# Fitting an antibody to an acidic surface

How does a protein grip a surface where negative charges lie among greasy side chains? Covering the hydrocarbon is favorable, but a carboxylate stripped of its water needs a new partner. That is the problem posed by the strands and helices of our target, a bacterial HicB-like antitoxin domain-containing protein.

Target sequence: MKSYNYPVTIKILYEKEAKEAPYIAYIPEFDVSSCGKTEEIAVKNVRQALEITIEEVKRKGNLEEFLQESGISVKKSLFSFPKIIIQPFPFYL

Starting antibody Fv: VH: EVQLVQSGAEVKKPGSSVKVSCKASGYDIRFYRNHWVRQAPGQGLEWIGEINLLFGVIKYNQKFKDRATLTVDKSTSTAYMELSSLRSEDTAVYYCARSDFYTAANGMDVWGQGTLVTVSS VL: DIQMTQSPSSVSASVGDRVTITCKASQSTYLQPAWYQQKPGKSPKLLIYKGGILGSGVPSRFSDSGSGTDFTLTISSLQPEDFATYFCQQSSINTSTFGGGTKVEIK

The predicted pose of the binder on its target:
Amino acid sequence: MKSYNYPVTIKILYEKEAKEAPYIAYIPEFDVSSCGKTEEIAVKNVRQALEITIEEVKRKGNLEEFLQESGISVKKSLFSFPKIIIQPFPFYL
Amino acid sequence: EVQLVQSGAEVKKPGSSVKVSCKASGYDIRFYRNHWVRQAPGQGLEWIGEINLLFGVIKYNQKFKDRATLTVDKSTSTAYMELSSLRSEDTAVYYCARSDFYTAANGMDVWGQGTLVTVSS
Amino acid sequence: DIQMTQSPSSVSASVGDRVTITCKASQSTYLQPAWYQQKPGKSPKLLIYKGGILGSGVPSRFSDSGSGTDFTLTISSLQPEDFATYFCQQSSINTSTFGGGTKVEIK
Repeated sequence: MKSYNYPVTIKILYEKEAKEAPYIAYIPEFDVSSCGKTEEIAVKNVRQALEITIEEVKRKGNLEEFLQESGISVKKSLFSFPKIIIQPFPFYL
Repeated sequence: EVQLVQSGAEVKKPGSSVKVSCKASGYDIRFYRNHWVRQAPGQGLEWIGEINLLFGVIKYNQKFKDRATLTVDKSTSTAYMELSSLRSEDTAVYYCARSDFYTAANGMDVWGQGTLVTVSS
Repeated sequence: DIQMTQSPSSVSASVGDRVTITCKASQSTYLQPAWYQQKPGKSPKLLIYKGGILGSGVPSRFSDSGSGTDFTLTISSLQPEDFATYFCQQSSINTSTFGGGTKVEIK
């Protein structure tokens, strides 16, 4: 089975009121969320949630459609992944 | 008790706007997705959109994207759906509902009681 | 967008009958649909989601199956309280679509 390194965005918020798991992680490209006691645990958990989702989609034979909806280009069964750049943007409040 | 309580029925003229409220109780609205769904008389269900408050993500059915606005007031735990440029075809019961925060658009386990919006001249 | 075609539009059945409701997606889907029950004048109620997880208080006579484009809801032994309209719902990353509904009438 071939492995791919798809670049994903992980957004993390600290929400004290989420009590035992205040670090909330979100992957916008796949609309997958998870949480954890620490930032590292939240990242691990959201990655695992995405892996489970991808495996389920693969089992059903729908992987190409799922990846295309997330922004991955599929052309003649070749995958083209977007580049992600993080830039500081100054604004005044 | 977990519940969603919606504002009362409304009668509107064509071309106007309506704003329906949905107050959440018994849970923290930030940790669930809030959906809006409508049902015209004798018809099926039609998804309008959802809001994921924690990350500021709002999704719309493309049919409604130019006319619908979804918001949440965290301080009152109240979700709102505003629909502008109303037409007679917008006559429907409008429902709010919640779903699991953690995965894309899973089942809507709690629904509001519905708000009848009637659009007539 | 994926269209969900639900059939039959209505069915009449007796208490104890096995009832099967079908949803067909216009193209192959990557998530299992959710299923809802709606009684006249009431809000929808979640029956099944995530390919077989029963909603709160939903009896085990309800089950689902299917993959690809064809999905079914089965009521193994119809009860009087099962008179209702049933909807499937497909979700994707960006949108959600309901089927047209199936009205189940008890003879």

None of these binders has been made or assayed, so structures and outcomes alike are computed. The prefixes H: and L: mark the antibody's heavy and light chains, and unprefixed residues belong to the target. Numbering runs sequentially along each chain. Each variant is built on the running best and compared with it.

## Around the strands and helices

Is H:alanine 104 to proline, with L:threonine 29 to lysine, an upgrade over the starting design?

Prediction: Yes, it's an upgrade, and both swaps carry forward. H:Pro104 rests against Asp31, which the alanine only grazes. L:Lys29 keeps a backbone hydrogen bond to Asn62 and adds a salt bridge to Glu65. Closer packing or charge pairing could explain the gain, but we cannot separate them.

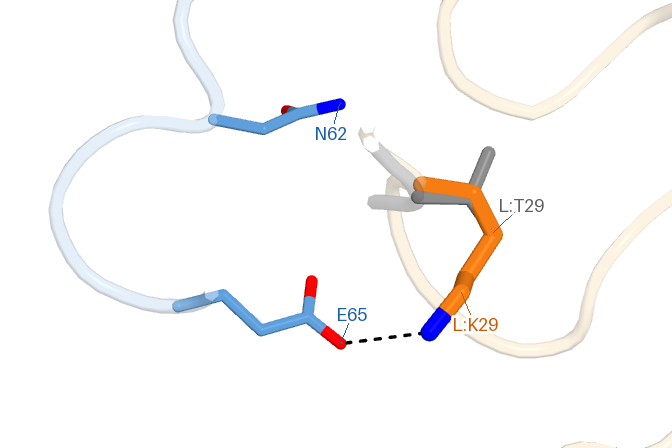
L:threonine 29 to lysine, with the old side chain gray, the new one orange, and target residues Asn62 and Glu65 blue. Throughout, dashed lines are the polar contacts of just the one model drawn; the description keeps to bonds found in a majority of the models.

Could you tell me whether L:serine 92 to tyrosine, with L:isoleucine 93 to glycine, is likely to hurt the interaction?

Prediction: Yes, it likely hurts badly. L:Ile93 nestles against Phe30, Phe66, Glu69 and Ser70. Glycine has no side chain to fill that space, and tyrosine may crowd its neighbors. Neither new residue can be placed reliably, so both explanations are conjecture.

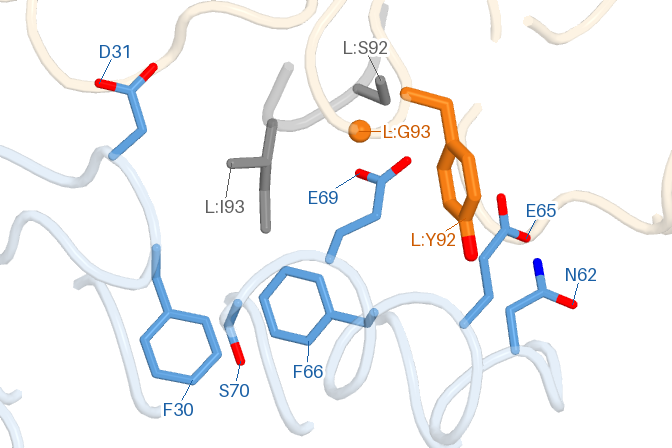
L:serine 92 to tyrosine and L:isoleucine 93 to glycine, laid onto the earlier pose near Phe30, Phe66 and Glu69.

Suppose someone changes H:tyrosine 102 to arginine and L:isoleucine 93 to proline. Would that be an upgrade?

Prediction: No, more of a wash, and neither is kept. H:Arg102 preserves the backbone-to-backbone hydrogen bond with Ser33, which needs no particular side chain. L:Pro93 still touches Phe30 and Glu69, perhaps filling enough of the isoleucine's place.

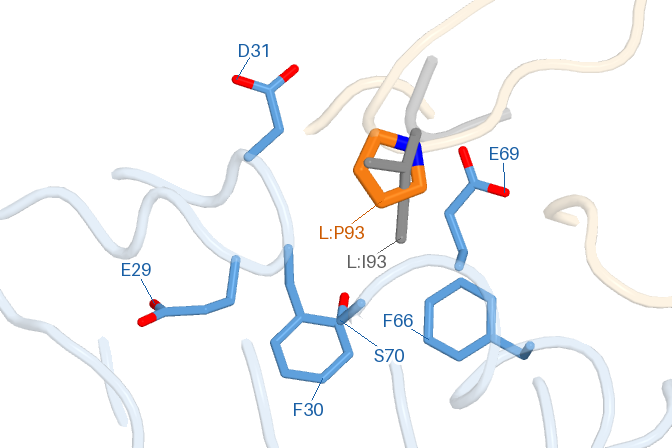
L:isoleucine 93 to proline, near Phe30, Phe66 and Glu69.

Could L:serine 28 to histidine boost affinity?

Prediction: No, it likely reduces binding. The serine hydrogen-bonds to Asn62 in a target loop. A bulkier ring may not fit that arrangement, though the histidine's position is uncertain.

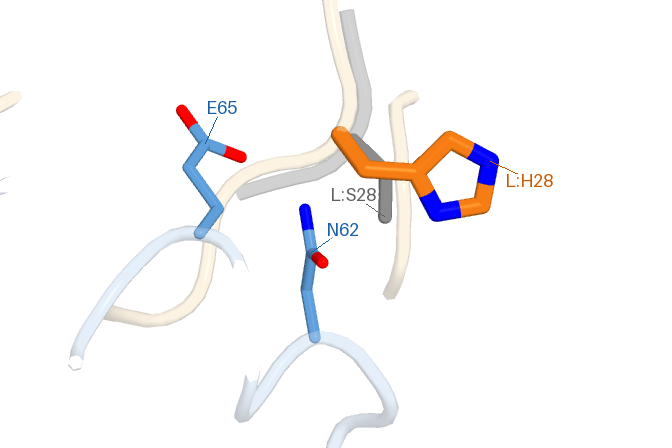
L:serine 28 to histidine, near Asn62 and Glu65.

## The first loops and the strand contacts

Is H:arginine 30 to serine, with L:leucine 31 to phenylalanine, an upgrade over the running best?

Prediction: Yes, and this becomes the running best. The heavy chain gives up a salt bridge to Glu15, while H:Lys74 gains one to Glu17. L:Phe31 reaches Thr53, Val57 and Phe66, where leucine makes no lasting contact. Covering that largely hydrophobic helical patch plausibly helps, although this pair alone cannot assign the credit.

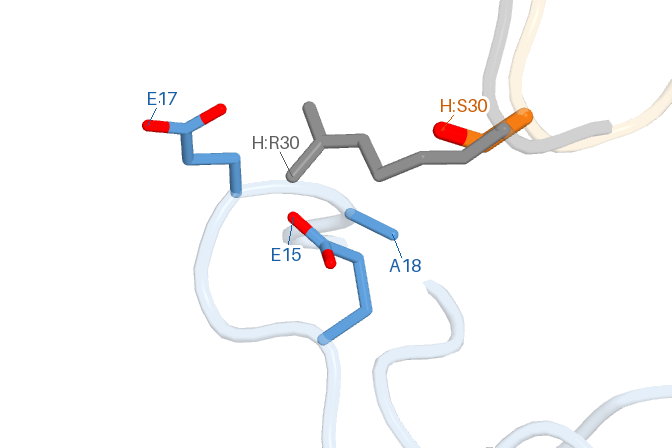
H:arginine 30 to serine, near Glu15, Glu17 and Ala18.

Is H:phenylalanine 101 to glutamine, with L:lysine 29 to leucine, likely to hurt the interaction?

Prediction: Yes, severely. H:Phe101 lies across Ile24, Ser33 and Ser34, and L:Lys29 pairs with Glu65 and Glu69. Losing the ring, the charge or both may be responsible, but the variant has no dependable geometry to inspect.

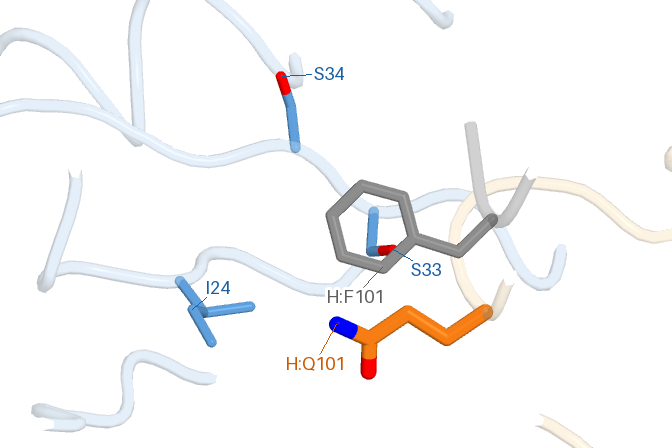
H:phenylalanine 101 to glutamine, near Ile24, Ser33 and Ser34.

Suppose we take H:phenylalanine 31 to tyrosine and L:lysine 29 to glutamate. Would binding improve?

Prediction: No, it stays about level, and the running best stands. H:Tyr31 retains the contacts with Ala18, Ile24 and Cys35 and adds a hydrogen bond to the Ala21 backbone. L:Glu29 loses both salt bridges but bonds to Asn62 through its backbone. Either the changes offset each other or those bridges are worth little.

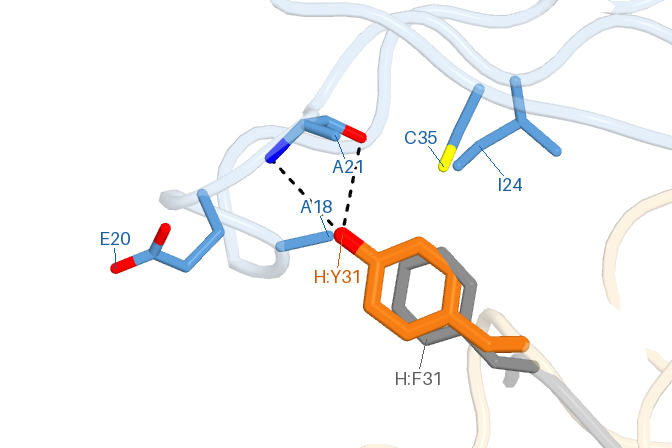
H:phenylalanine 31 to tyrosine, near Ala18, Ala21, Ile24 and Cys35.

Could H:arginine 33 to histidine, with L:serine 92 to arginine, strengthen binding?

Prediction: No, it likely weakens it greatly. H:Arg33 holds Asp31 by both a salt bridge and a hydrogen bond to its backbone. Histidine, shorter and mostly neutral, would struggle to do the same, while L:Arg92 may be too large for its place. Neither can be positioned with confidence.

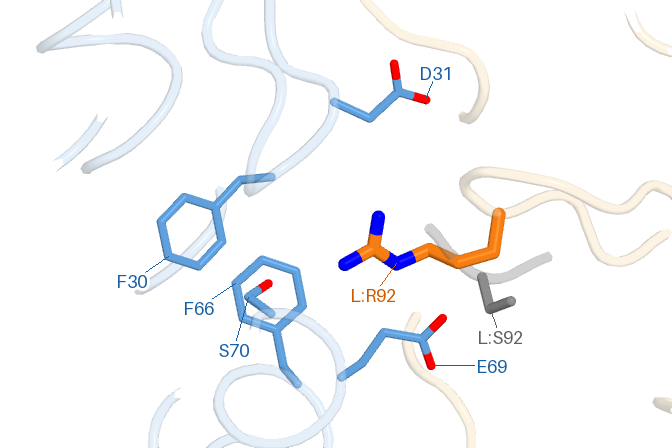
L:serine 92 to arginine, near Phe30, Phe66 and Glu69.

Is H:aspartate 28 to threonine an upgrade over the running best?

Prediction: Yes, it's an upgrade, and it carries forward. The aspartate has no stable contact, and threonine only brushes Glu17. Since H:Lys74 also loses its salt bridge, new contacts hardly explain the gain. Relief of repulsion is likelier, because the starting design puts the aspartate near Glu17.

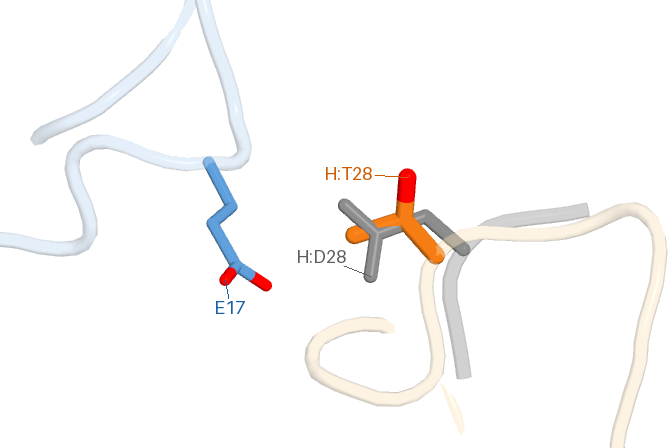
H:aspartate 28 to threonine, beside Glu17.

## The helical face and the Glu17 region

Would you expect H:serine 30 to asparagine, with L:tyrosine 30 to phenylalanine, to hurt the interaction?

Prediction: Yes, by a wide margin. L:Phe30 keeps the packing against Val57, Glu65, Phe66 and Glu69 but loses the hydrogen bond to Glu69, possibly leaving a covered carboxylate less well satisfied. H:Asn30 also sits more loosely against Glu15 than serine does, so the blame may be shared.

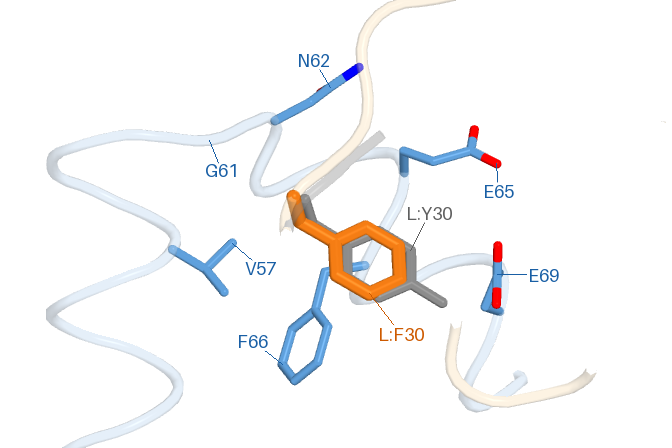
L:tyrosine 30 to phenylalanine, near Val57, Phe66 and Glu69.

Suppose the swaps are H:phenylalanine 31 to methionine and L:lysine 29 to isoleucine. Is that an upgrade?

Prediction: No, a sideways move, and neither is kept. H:Met31 touches Ala18 and Ile24 but not Cys35, and L:Ile29 merely skims Gly61 and Asn62. Again the lysine's salt bridges vanish at no net cost, which suggests that H:Phe101 is the costlier loss in the earlier pair.

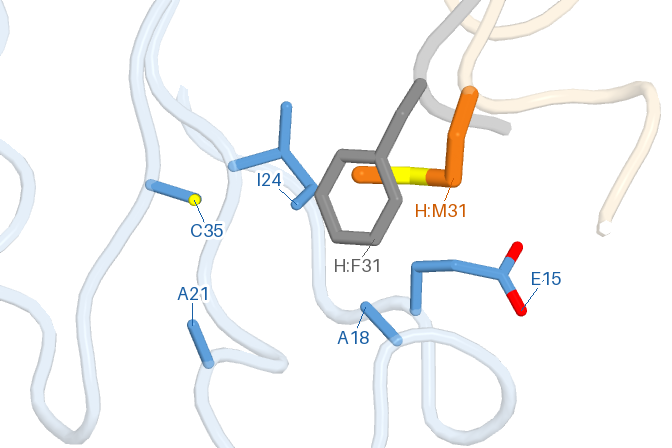
H:phenylalanine 31 to methionine, near Ala18, Ile24 and Cys35.

Could L:isoleucine 93 to tryptophan boost affinity?

Prediction: No, it likely reduces binding sharply. Tryptophan keeps Phe30 and Glu69 and reaches Asp31, but gives up Phe66 and Ser70. The broad ring seems too big to settle where isoleucine does.

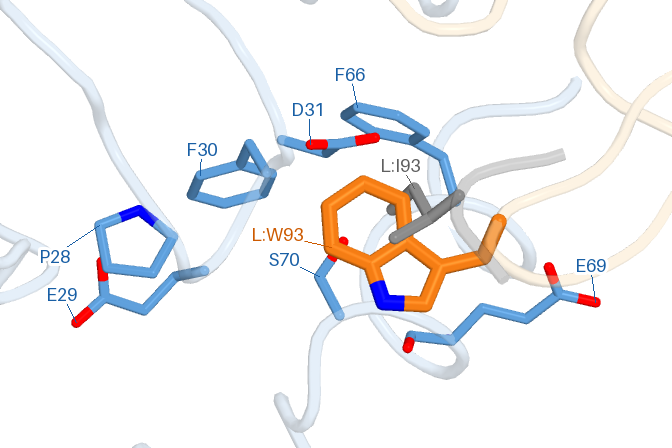
L:isoleucine 93 to tryptophan, near Phe30, Asp31, Phe66 and Glu69.

Is L:phenylalanine 31 to valine an upgrade over the running best?

Prediction: No, it's a large downgrade. Valine falls short of Val57 and Phe66, and neighboring residues lose hydrogen bonds to Asn62 and Lys60. This lone swap supports the idea that the ring's reach matters.

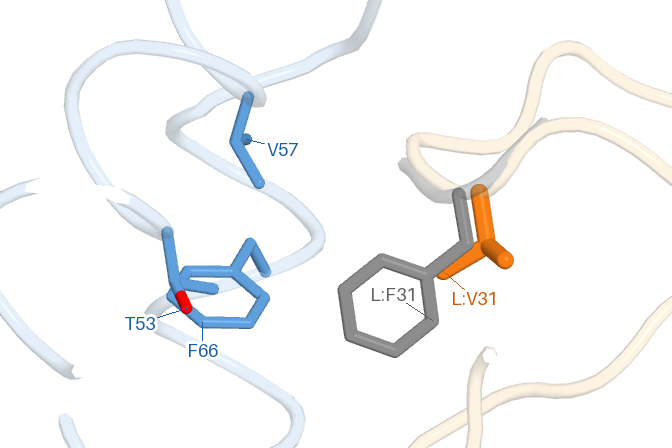
L:phenylalanine 31 to valine, near Thr53, Val57 and Phe66.

Can you say whether H:phenylalanine 31 to leucine, with L:asparagine 94 to lysine, is likely to hurt the interaction?

Prediction: No, it should actually help, and both swaps are kept. H:Leu31 retains only the Ala18 contact, and L:Lys94, like the asparagine, scarcely meets Glu69. The contacts do not explain the gain, though added positive charge near an acidic surface might contribute.

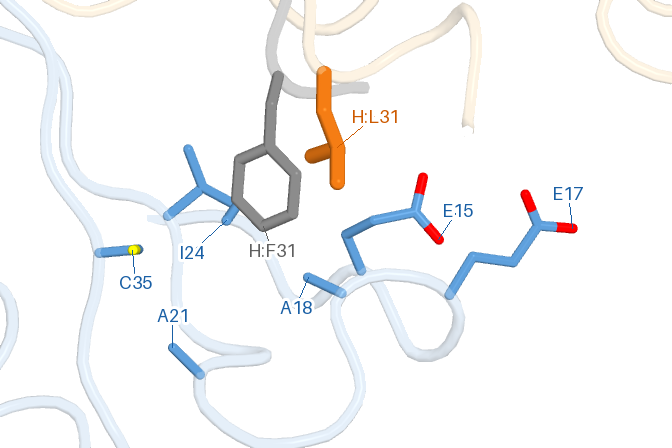
H:phenylalanine 31 to leucine, near Ala18, Ile24 and Cys35.

Suppose someone changes H:threonine 28 to asparagine and H:arginine 33 to asparagine. Would that be an upgrade?

Prediction: No, a steep downgrade. H:Asn28 trades packing on Glu17 for glancing contacts, and H:Asn33 loses both links to Asp31. Both variants lacking H:Arg33 fare very poorly, which points to the arginine, although neither isolates it.

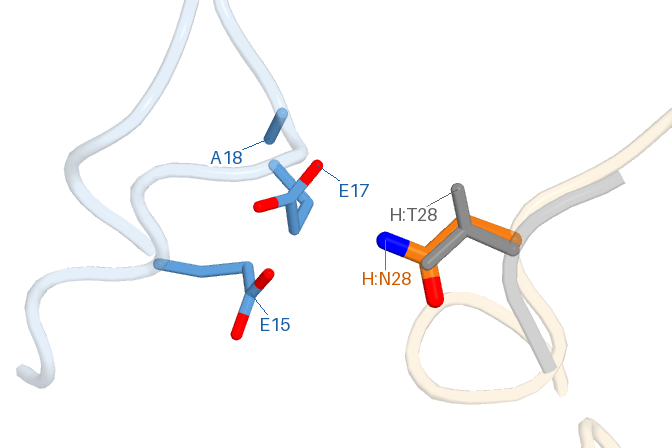
H:threonine 28 to asparagine, near Glu15, Glu17 and Ala18.

## The whole interface

The best design overall carries H:Thr28, H:Ser30, H:Leu31, H:Pro104, L:Lys29, L:Phe31 and L:Lys94. Its interface is modelled confidently, and it is predicted to bind far better than the start.

Its sequence: VH: EVQLVQSGAEVKKPGSSVKVSCKASGYTISLYRNHWVRQAPGQGLEWIGEINLLFGVIKYNQKFKDRATLTVDKSTSTAYMELSSLRSEDTAVYYCARSDFYTPANGMDVWGQGTLVTVSS VL: DIQMTQSPSSVSASVGDRVTITCKASQSKYFQPAWYQQKPGKSPKLLIYKGGILGSGVPSRFSDSGSGTDFTLTISSLQPEDFATYFCQQSSIKTSTFGGGTKVEIK

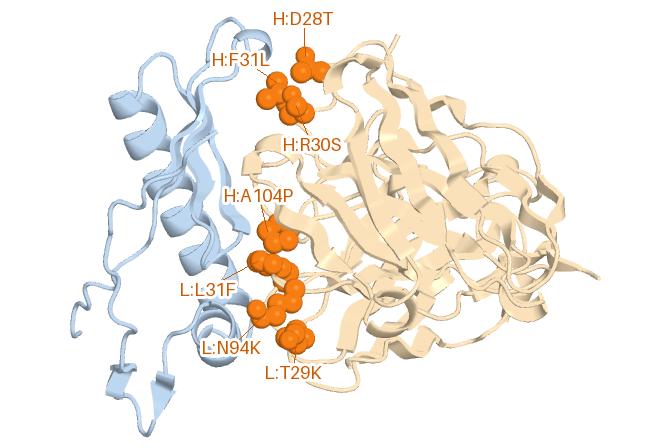
The final complex, with the target pale blue, the binder pale orange, and side chains that differ from the start as orange spheres.

So what does this target want? Along the strands, the predictions favor a long positive side chain, H:Arg33, at Asp31, and an aromatic ring, H:Phe101, over Ile24 and Ser33, though both lessons rest on paired swaps. H:Tyr102 supplies a backbone hydrogen bond, while H:Phe55 and H:Lys59, never varied, add packing and another salt bridge.

On the helical face, they favor hydrophobic groups of fitting size around Phe66: the far-reaching ring of L:Phe31, the compact L:Ile93, and L:Tyr30, probably with its hydroxyl for Glu69. Near Glu17 they prefer neutral H:Thr28 to an acid. Positions H:31 and L:29 appear more forgiving.

The predictions argue against shrinking L:Phe31, putting tryptophan at L:93, or adding bulk at L:Ser28 and possibly L:Ser92.